# Editing a nanobody against protein-L-isoaspartate O-methyltransferase

The target is protein-L-isoaspartate O-methyltransferase from Sphingomonadales.

Target sequence: MIDTATRPIDYAAARRAMIDSQLRTSGVNSTAVLARMLSVPREDHVPASARGHCYMDRAIALDNGGTLAQPVSHGKMLSEARPNLEDSALIVENGSGYLAALVEPMVAKLDTVSAEDAATGKKRGSYSLILIDGAIEACPAALAKRLDENGRMVTGLIEDGVTRLAIGKRQGKDMAFLPVADVALPRLPAFDSPKGWSF

Starting nanobody, numbered sequentially along its chain: QVQLVESGGGLVQPGGSLRLSCVASGFTVSDYAFNWFRQAPGKEREFVAGVGGRSGRTYYADSVKGRFTVSRDDAKNTVYLQMNSLKPEDTGVYYCKRKIYLDPDSLWGQGTQVTVSS

A model of the two together, with the target as the first chain:
């Protein structure tokens, strides 16, 4: 009987493999994004039960009811957002803190908010960049008001059952979204449209 | 030697004003973003105000917006925090922090004490 169950996980090797086998091969080529994703220990952002597979290209359910998105989804999101030291950023969290850990050294100021508080207008402030760590059916006016007139929002956008990565800009008090890529991002129920966009 | 040195703190009555300075040595302030933080006794450090990279765009905590102004003087290699209409809640040690793009490590100053007391 050979017992192989006790070998330590080589997280550094898994993280490098994530970069080389998932991100670069999926068109995530931003040097800044790849450097951040190589630097942040993703295993610290998942339950202990998920540490053995947290670098696989799939979403991970969290103990707090949230979801950690696939690595490639965050890679694509940050490639489009291009956070920089001119940004005051707001992240709408999905419970892992991973996107915040990636972004904090890319921006001048970073705030986070729960999806529920973002959707119901409990978060105040003004931001040049809003990142939604998930997919939404609609952006409520309460959240749109947090975005500077010349700022940008990056999110998954659900249209007709299909999720795409989208870049949002203010259009008066509303948002205008441009879908730019297919993406797998977990749905955030707090942003469900009761009436539907296609109705 | 790379460092940040804060000065300008002191004791002031409510409603008064102070200007804090954060002088950089060993690097040029225009290349970086800077944040001011404060820490009251027994509490965690909290963000107060910041100035972004080359544009000099400024950001403020809600509790200080309209009362505090952050600025950067590249000729003097200094970041300032002008604090007006001071309240006892503003009491604490004020720290200047440099942000480097993509670098999670930070350079902090040693802090300067601000006490607002009647």
């Amino acid at each position: 009987m050979i017992d192989t169950a006790t070998r330590p996980i080589d997280y550094a090797a898994a993280r490098r493999a994530m970069i080389d086998s998932q991100l670069r091969t999926s068109g995530v080529n931003s040097t800044a994004v790849l450097a951040r994703m190589l630097s942040v220990p993703r295993e610290d952002h998942v339950p202990a039960s998920a540490r053995g597979h947290c670098y696989m290209d799939r979403a991970i359910a969290l103990d707090n009811g949230g979801t950690l998105a696939q690595p490639v989804s965050h890679g694509k999101m940050l490639s489009e957002a291009r956070p920089n030291l001119e940004d005051s950023a707001l992240i709408v969290e999905n419970g892992s803190g991973y996107l915040a850990a990636l972004v904090e050294p890319m921006v001048a100021k970073l705030d986070t908010v729960s999806a529920e508080d973002a959707a119901t207008g409990k978060k105040r402030g003004s931001y040049s960049l809003i990142l939604i760590d998930g997919a939404i059916e609609a952006c409520p006016a309460a959240l749109a008001k947090r975005l500077d007139e010349n700022g940008r929002m990056v999110t998954g956008l659900i249209e007709d059952g299909v999720t795409r990565l989208a870049i949002g800009k203010r259009q008066g008090k509303d948002m205008a979204f441009l879908p730019v890529a297919d993406v797998a991002l977990p749905r955030l129920p707090a942003f469900d449209s009761p009436k539907g966009w296609s109705f | 030697q790379v460092q940040l040195v804060e000065s300008g703190g002191g004791l002031v009555q409510p409603g008064g004003s102070l200007r804090l300075s954060c002088v950089a040595s060993g690097f040029t302030v225009s290349d970086y973003a800077f944040n001011w933080f404060r820490q009251a006794p027994g509490k965690e450090r909290e963000f107060v105000a910041g100035v972004g990279g080359r544009s000099g765009r400024t950001y403020y905590a809600d509790s200080v917006k309209g009362r505090f102004t952050v600025s950067r003087d590249d000729a003097k290699n200094t970041v300032y925090l002008q604090m007006n209409s001071l309240k006892p809640e503003d009491t604490g040690v004020y720290y200047c922090k440099r942000k480097i793009y993509l670098d999670p490590d930070s350079l902090w100053g040693q802090g300067t004490q601000v006490t607002v007391s009647s």

All structures and binding effects described here are computed, and none is measured.

## CDR2 and the target loop around E86

Step 1 changes the binder's S to L at position 55. Predicted affinity after this edit turns out far lower than for the starting design, which serves as the baseline. S55 hydrogen bonds to target E86 through both its backbone and its side chain. Leucine has no hydroxyl and brings a greasy branch toward an acidic residue. That mismatch is a likely cause, though the variant has no reliable bound structure to confirm it.

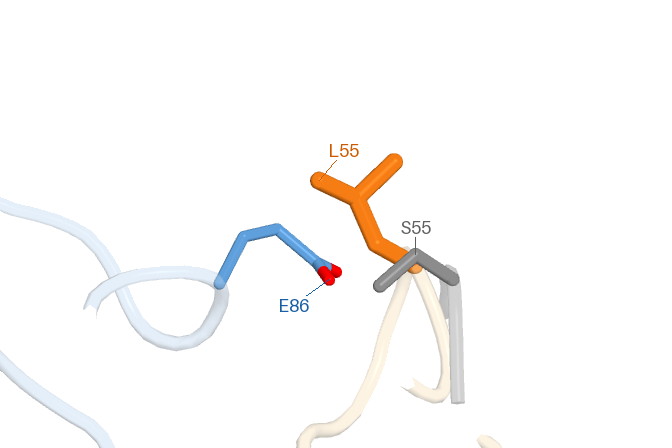
S to L at position 55 is laid onto the baseline pose beside target E86, with the old side chain gray, the new one orange and target residues blue. In every panel, a dashed line is a polar contact in that particular model; the description keeps to bonds found in a majority of the models.

Step 2 combines G to A at position 53 with L to S at position 102. The affinity prediction points sharply down, and both edits are dropped. In the baseline, G53 makes a backbone hydrogen bond with target L85. Over in CDR3, L102 rests against target A32, R36 and M106, and its backbone bonds to that of target P105. A small polar serine would probably fill that space poorly, but the variant cannot be placed with confidence, and either edit could be responsible.

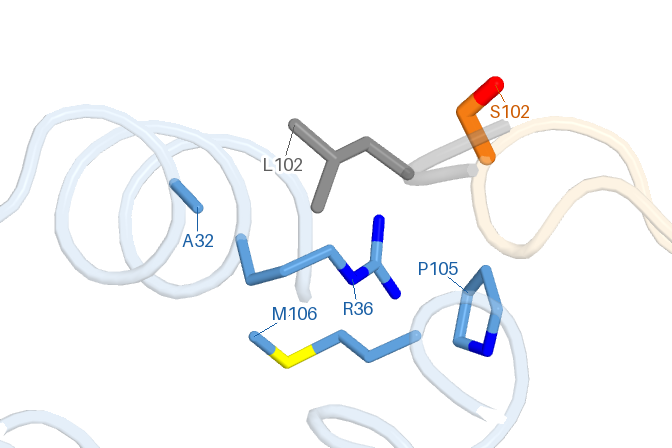
L to S at position 102 is overlaid on the baseline pose with target A32, R36, P105 and M106.

Step 3 changes R to Q at position 57. With this edit, binding is expected to fall steeply, so arginine stays. R57 forms a salt bridge with target D148. Glutamine can make hydrogen bonds but is neutral, which suggests that positive charge is useful here. How the variant would sit on the target is uncertain.

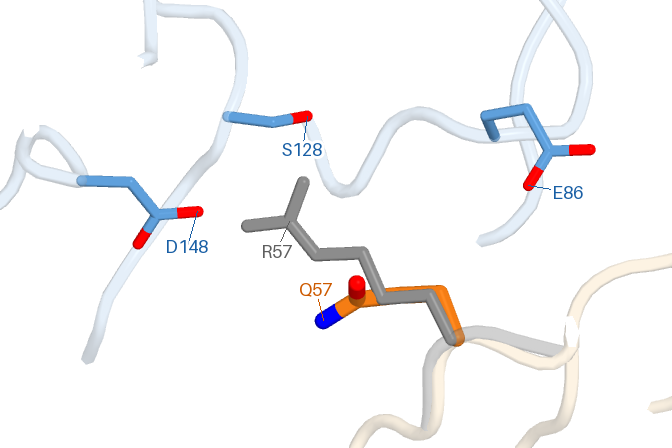
R to Q at position 57 is overlaid on the baseline pose with target E86, S128 and D148.

Step 4 changes G to P at position 53. The prediction places it about level with the baseline, and it is not adopted. The backbone hydrogen bond with target L85 gives way to packing against the same residue. Proline has no amide hydrogen to donate, but its nonpolar ring suits a leucine neighbour, so the loss and gain may roughly cancel.

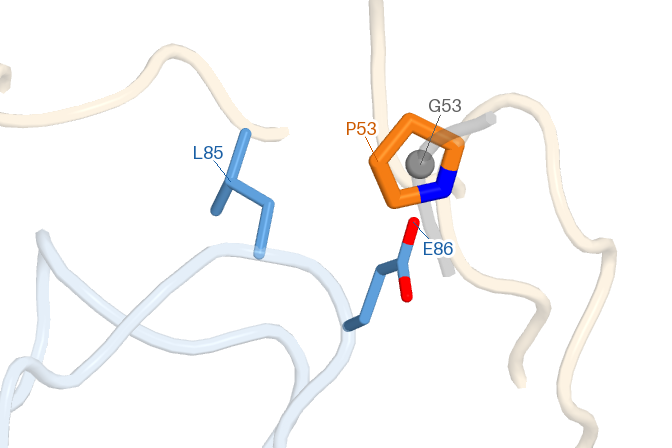
G to P at position 53 is shown with target L85 and E86.

Step 5 combines G to A at position 53 with I to P at position 100. Taken together, these edits appear to strongly disfavor predicted binding, and neither is kept. G53 has its backbone bond with target L85, whereas I100 only grazes target L85 and P105. No dependable complex emerges for the variant. Alanine at 53 has now appeared in two unfavorable pairs, but neither reveals its separate effect.

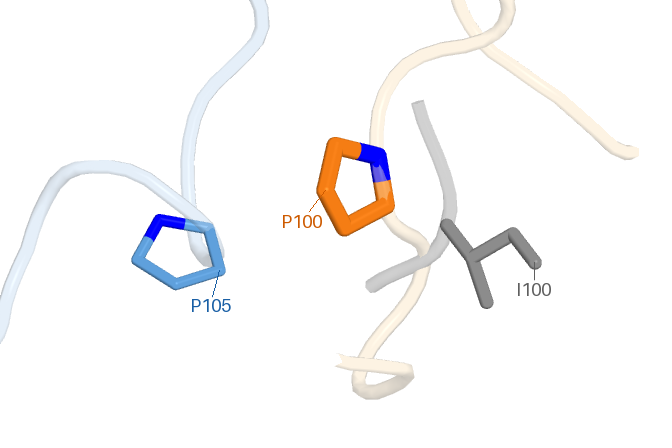
I to P at position 100 is overlaid on the baseline pose with target P105.

Step 6 combines R to K at position 57 with Y to F at position 59. Predicted affinity turns out higher, and this design becomes the baseline. Position 57 trades its salt bridge with target D148 for a hydrogen bond to the backbone of target E86. Y59 had bonded to that backbone while packing against target D87, S88 and A108. F59, lacking the hydroxyl, lies against target E86, S88 and A108.

Lysine may be taking over the tyrosine's polar role, although neither edit can be credited alone. The bridge to target D148 is evidently dispensable in this pairing, and lysine retains the charge that glutamine removed.

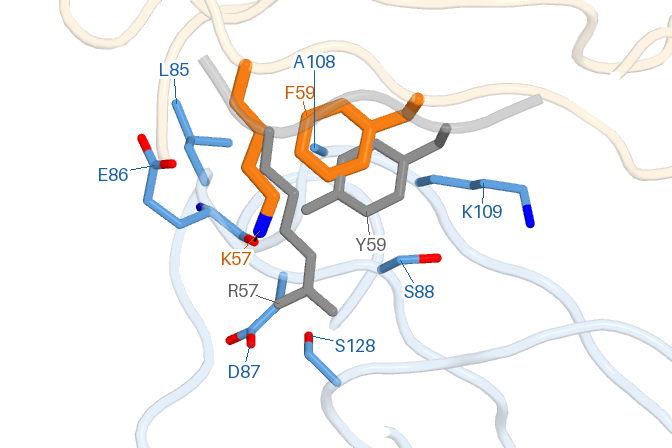
Y to F at position 59 and R to K at position 57 are shown with target L85, E86, D87, S88, A108, K109 and S128.

## CDR3 and the target helix around P105

Step 7 changes I to P at position 100, this time alone. The affinity forecast is sharply down, so the baseline stands. I100 only brushes target P105, and the variant has no trustworthy pose, so contacts do not explain the result. Proline restricts the backbone and may distort CDR3. This edit could also account for step 5, although the baseline differed there.

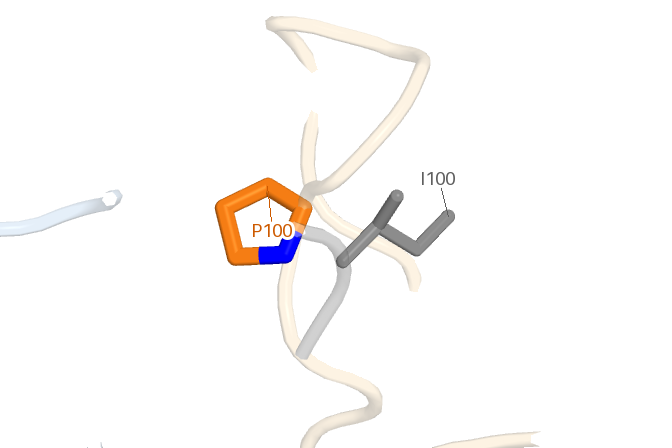
I to P at position 100 is overlaid on the baseline pose, with no target residue close enough to draw.

Step 8 combines K to M at position 97 with K to N at position 99. If both are applied, binding is predicted to drop greatly, and the lysines are retained. Each forms a salt bridge with target E104. K99 also hydrogen bonds to the backbones of target E104 and V107 and leans on target L85 and A108. The variant's placement is unresolved, but removing both positive charges beside a glutamate is a plausible cause. The share of each edit is unknown.

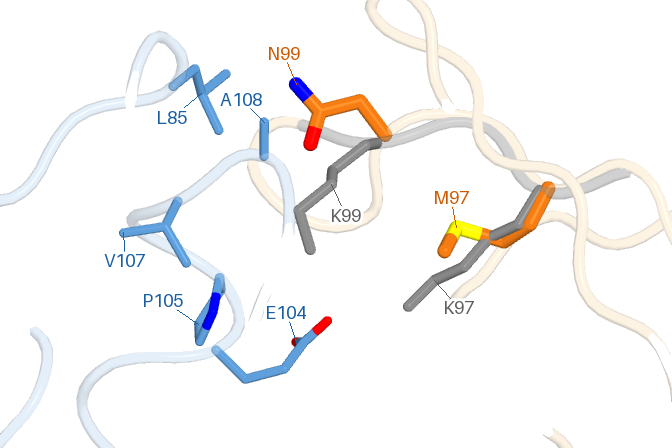
K to N at position 99 and K to M at position 97 are overlaid on the baseline pose with target L85, E104, P105, V107 and A108.

Step 9 combines F to G at position 59 with P to T at position 104. The prediction puts the pair far below the baseline, and it is set aside. F59 covers target E86, S88 and A108, while the binder's P104 sits against target P105. Both edits remove a ring and free the backbone, so either might cost packing or rigidity. No convincing bound arrangement is found to help distinguish them.

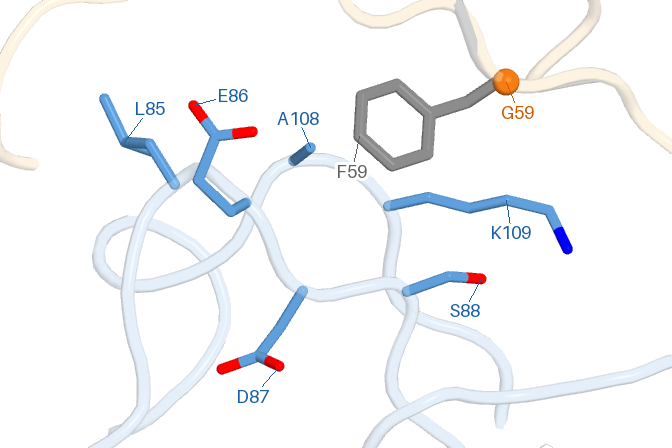
F to G at position 59 is overlaid on the baseline pose with target L85, E86, D87, S88, A108 and K109.

Step 10 changes I to W at position 100. On its own, this edit appears to favor predicted binding, and it joins the baseline. Where isoleucine scarcely reached target P105, W100 makes a backbone-to-backbone hydrogen bond with it.

The binder also shifts. Its A33 regains the starting design's packing against target L85 and A108, and G53 recovers its bond with target L85. Meanwhile, K57 and F59 lose their contacts with target E86, and D62 loses a hydrogen bond to the backbone of target G125. Because the new bond at position 100 uses only backbone atoms, tryptophan's bulk probably helps indirectly, by changing how the loop sits.

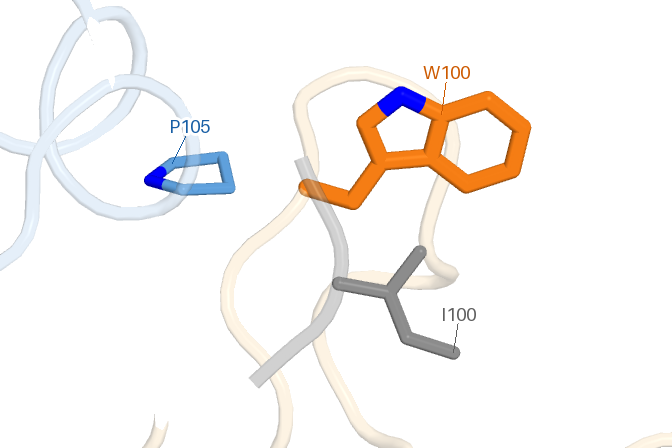
I to W at position 100 is shown with target P105.

Step 11 changes W to A at position 100. Computed affinity comes out far lower, so tryptophan stays. Alanine could in principle make the same backbone bond with target P105, yet the variant finds no well-defined pose. Alongside the results for isoleucine and proline, this suggests that a large hydrophobic side chain helps hold the backbone in place.

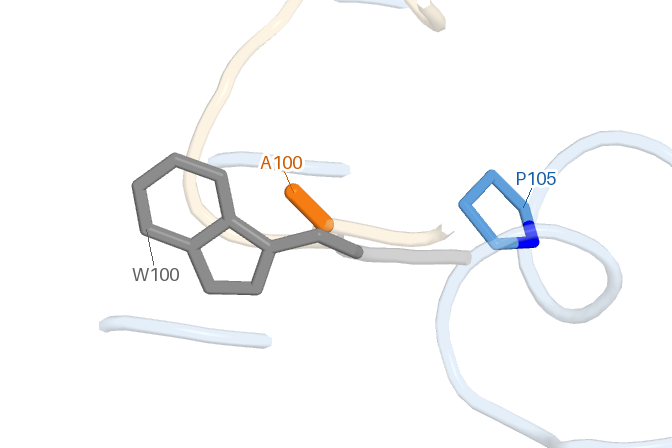
W to A at position 100 is shown with target P105.

Step 12 combines K to R at position 99 with Y to S at position 101. Predicted affinity registers a steep fall, and both edits are discarded. K99 now bonds to the backbones of target E104, V107 and A108 while keeping its salt bridge. Y101 lies against target A32, A35 and R36 and shares a backbone bond with target P105. Arginine preserves charge but may fit poorly among those backbone groups, and serine gives up the ring. With two edits and an uncertain pose, both explanations remain open.

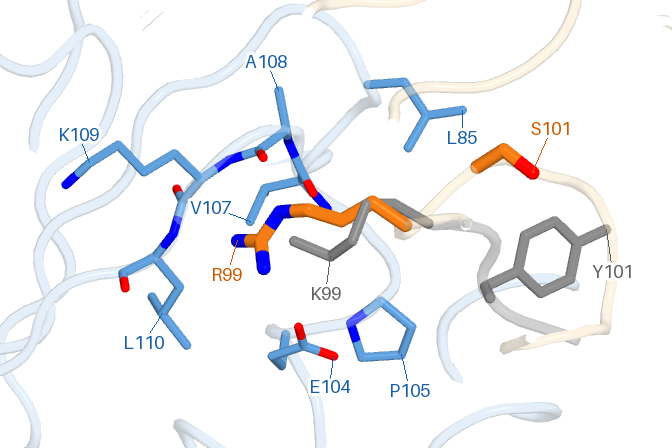
K to R at position 99 and Y to S at position 101 are overlaid on the baseline pose with target L85, E104, P105, V107, A108, K109 and L110.

## The CDR loops around target A32, L85 and A108

Step 13 combines Y to W at position 32 with N to A at position 35, both in the binder's CDR1. With these edits, binding is expected to weaken greatly, and the baseline is unchanged. Y32 has only a glancing contact with target L85, while N35 hydrogen bonds to the backbone of target A108. Alanine's side chain cannot make that bond, but the larger ring at 32 could also disturb the loop. The modelled complex is too uncertain to say.

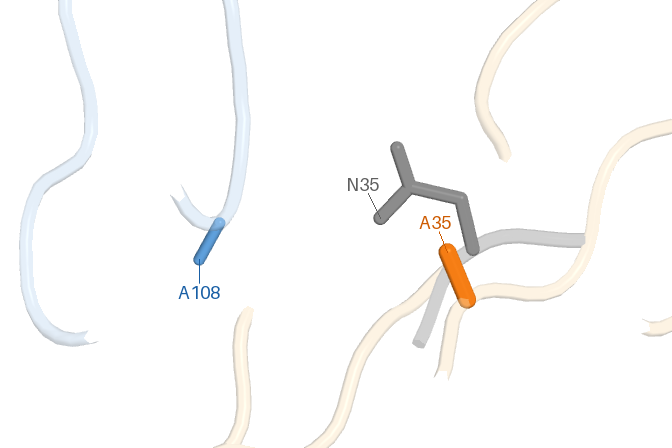
N to A at position 35 is shown with target A108.

Step 14 changes Y to L at position 101. Its predicted binding ranks far below the baseline, so tyrosine remains. Y101 spreads across the target helix bearing A32, A35 and R36, whereas the leucine variant cannot be positioned reliably. Hydrophobicity alone seems insufficient here, and a broad, flat ring probably matches this surface better than a shorter, branched chain.

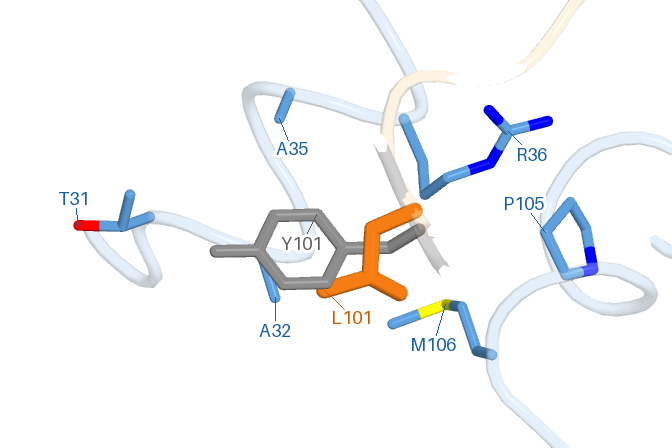
Y to L at position 101 is shown with target T31, A32, A35, R36, P105 and M106.

Step 15 changes G to A at position 52. Taken alone, the edit appears to favor modelled binding, and it enters the baseline. G52 only skims target L85 and A108, while A52 packs against target E86. The added methyl group may fill a small gap, and it may also steady the neighbouring CDR2 residues that hydrogen bond to this target loop.

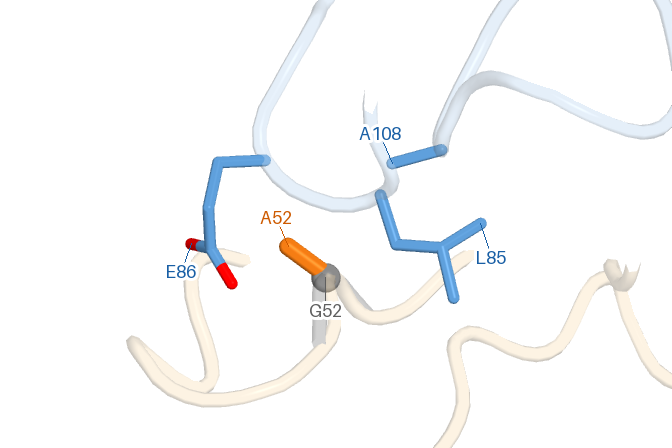
G to A at position 52 is shown with target L85, E86 and A108.

Step 16 combines N to R at position 35 with R to T at position 54. Predicted affinity turns out much lower, and neither edit is carried forward. N35 bonds to the backbone of target A108, and R54 uses its own backbone to bond to target E86. A long arginine might crowd the first site, while a branched threonine might bend the loop at the second. Without a credible pose or separate edits, the cause is unsettled.

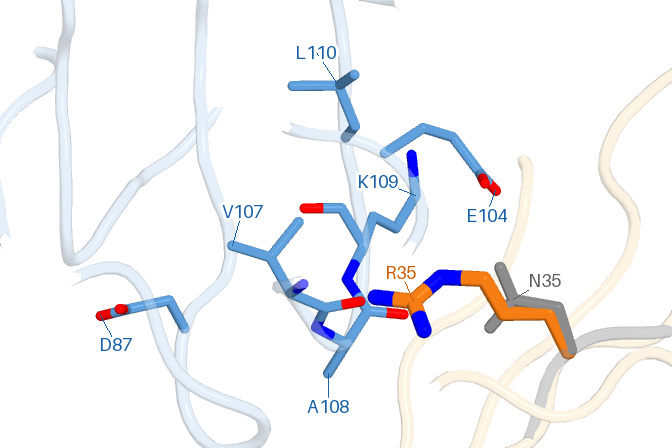
N to R at position 35 is overlaid on the baseline pose with target D87, E104, V107, A108, K109 and L110.

Step 17 changes F to V at position 59. The affinity prediction moves sharply down, so phenylalanine is kept. F59 spans target S88, A108 and K109, but V59 reaches only K109. Valine appears too short to cover the patch, which fits the poor result for the pair containing glycine at this position.

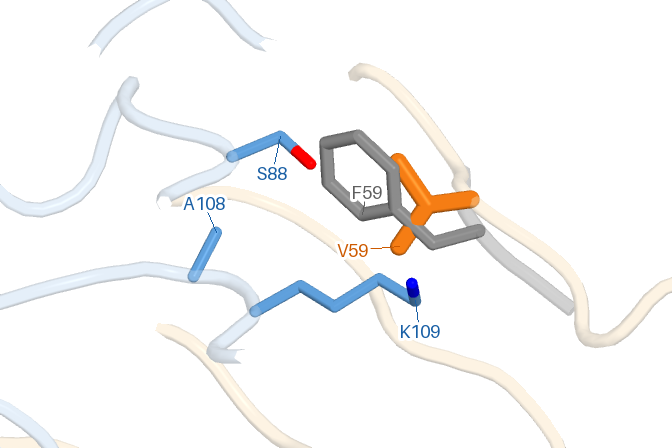
F to V at position 59 is shown with target S88, A108 and K109.

Step 18 changes D to W at position 31. If this edit is applied, binding is predicted to stay about flat, and it is not adopted. Both residues make only marginal contact with target L85. Extra bulk seems to offer little where it finds no surface to pack against.

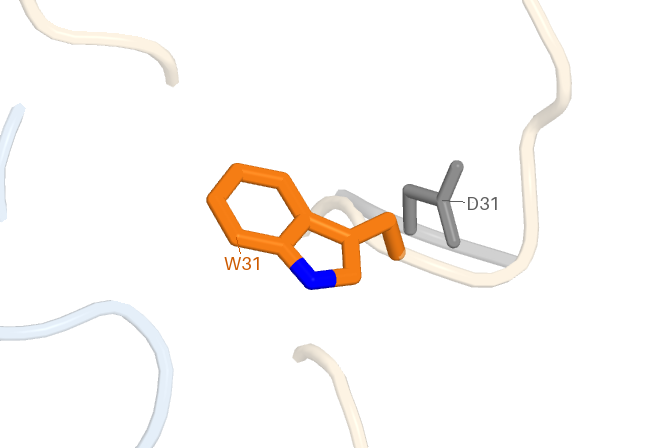
D to W at position 31 is shown, with no target residue close enough to draw.

## The interface as a whole

The best design carries G to A at position 52, R to K at position 57, Y to F at position 59 and I to W at position 100. It is predicted to bind far better than the start, and its interface is modelled with confidence.

Final sequence: QVQLVESGGGLVQPGGSLRLSCVASGFTVSDYAFNWFRQAPGKEREFVAGVAGRSGKTFYADSVKGRFTVSRDDAKNTVYLQMNSLKPEDTGVYYCKRKWYLDPDSLWGQGTQVTVSS

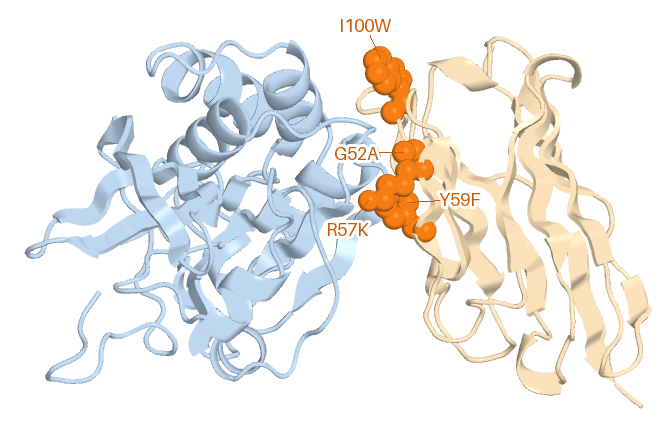
The whole final complex shows the target in pale blue and the binder in pale orange, with side chains that differ from the start as orange spheres.

Along target L85 and E86, the predictions favor a CDR2 with a small packing residue at 52, backbone hydrogen bonds from 53 to 55, and a small polar side chain at 55. Around target S88, A108 and K109, they favor an aromatic ring at 59, accompanied by the binder's A33, N35 and F47. Positive charge at 57 may help, though that residue makes no notable contact in the final model.

In CDR3, the favored design offers lysine at 99 to target E104 and the nearby backbone. Tryptophan at 100 packs against target L85 and bonds through its backbone to target P105, while tyrosine at 101 covers target A32, A35 and R36.

The predictions argue against leucine at 55, glutamine at 57, proline or alanine at 100, and smaller aliphatic replacements for the rings at 59 and 101. They also suggest caution in replacing the binder's N35, K97 or K99, although that evidence comes only from paired edits.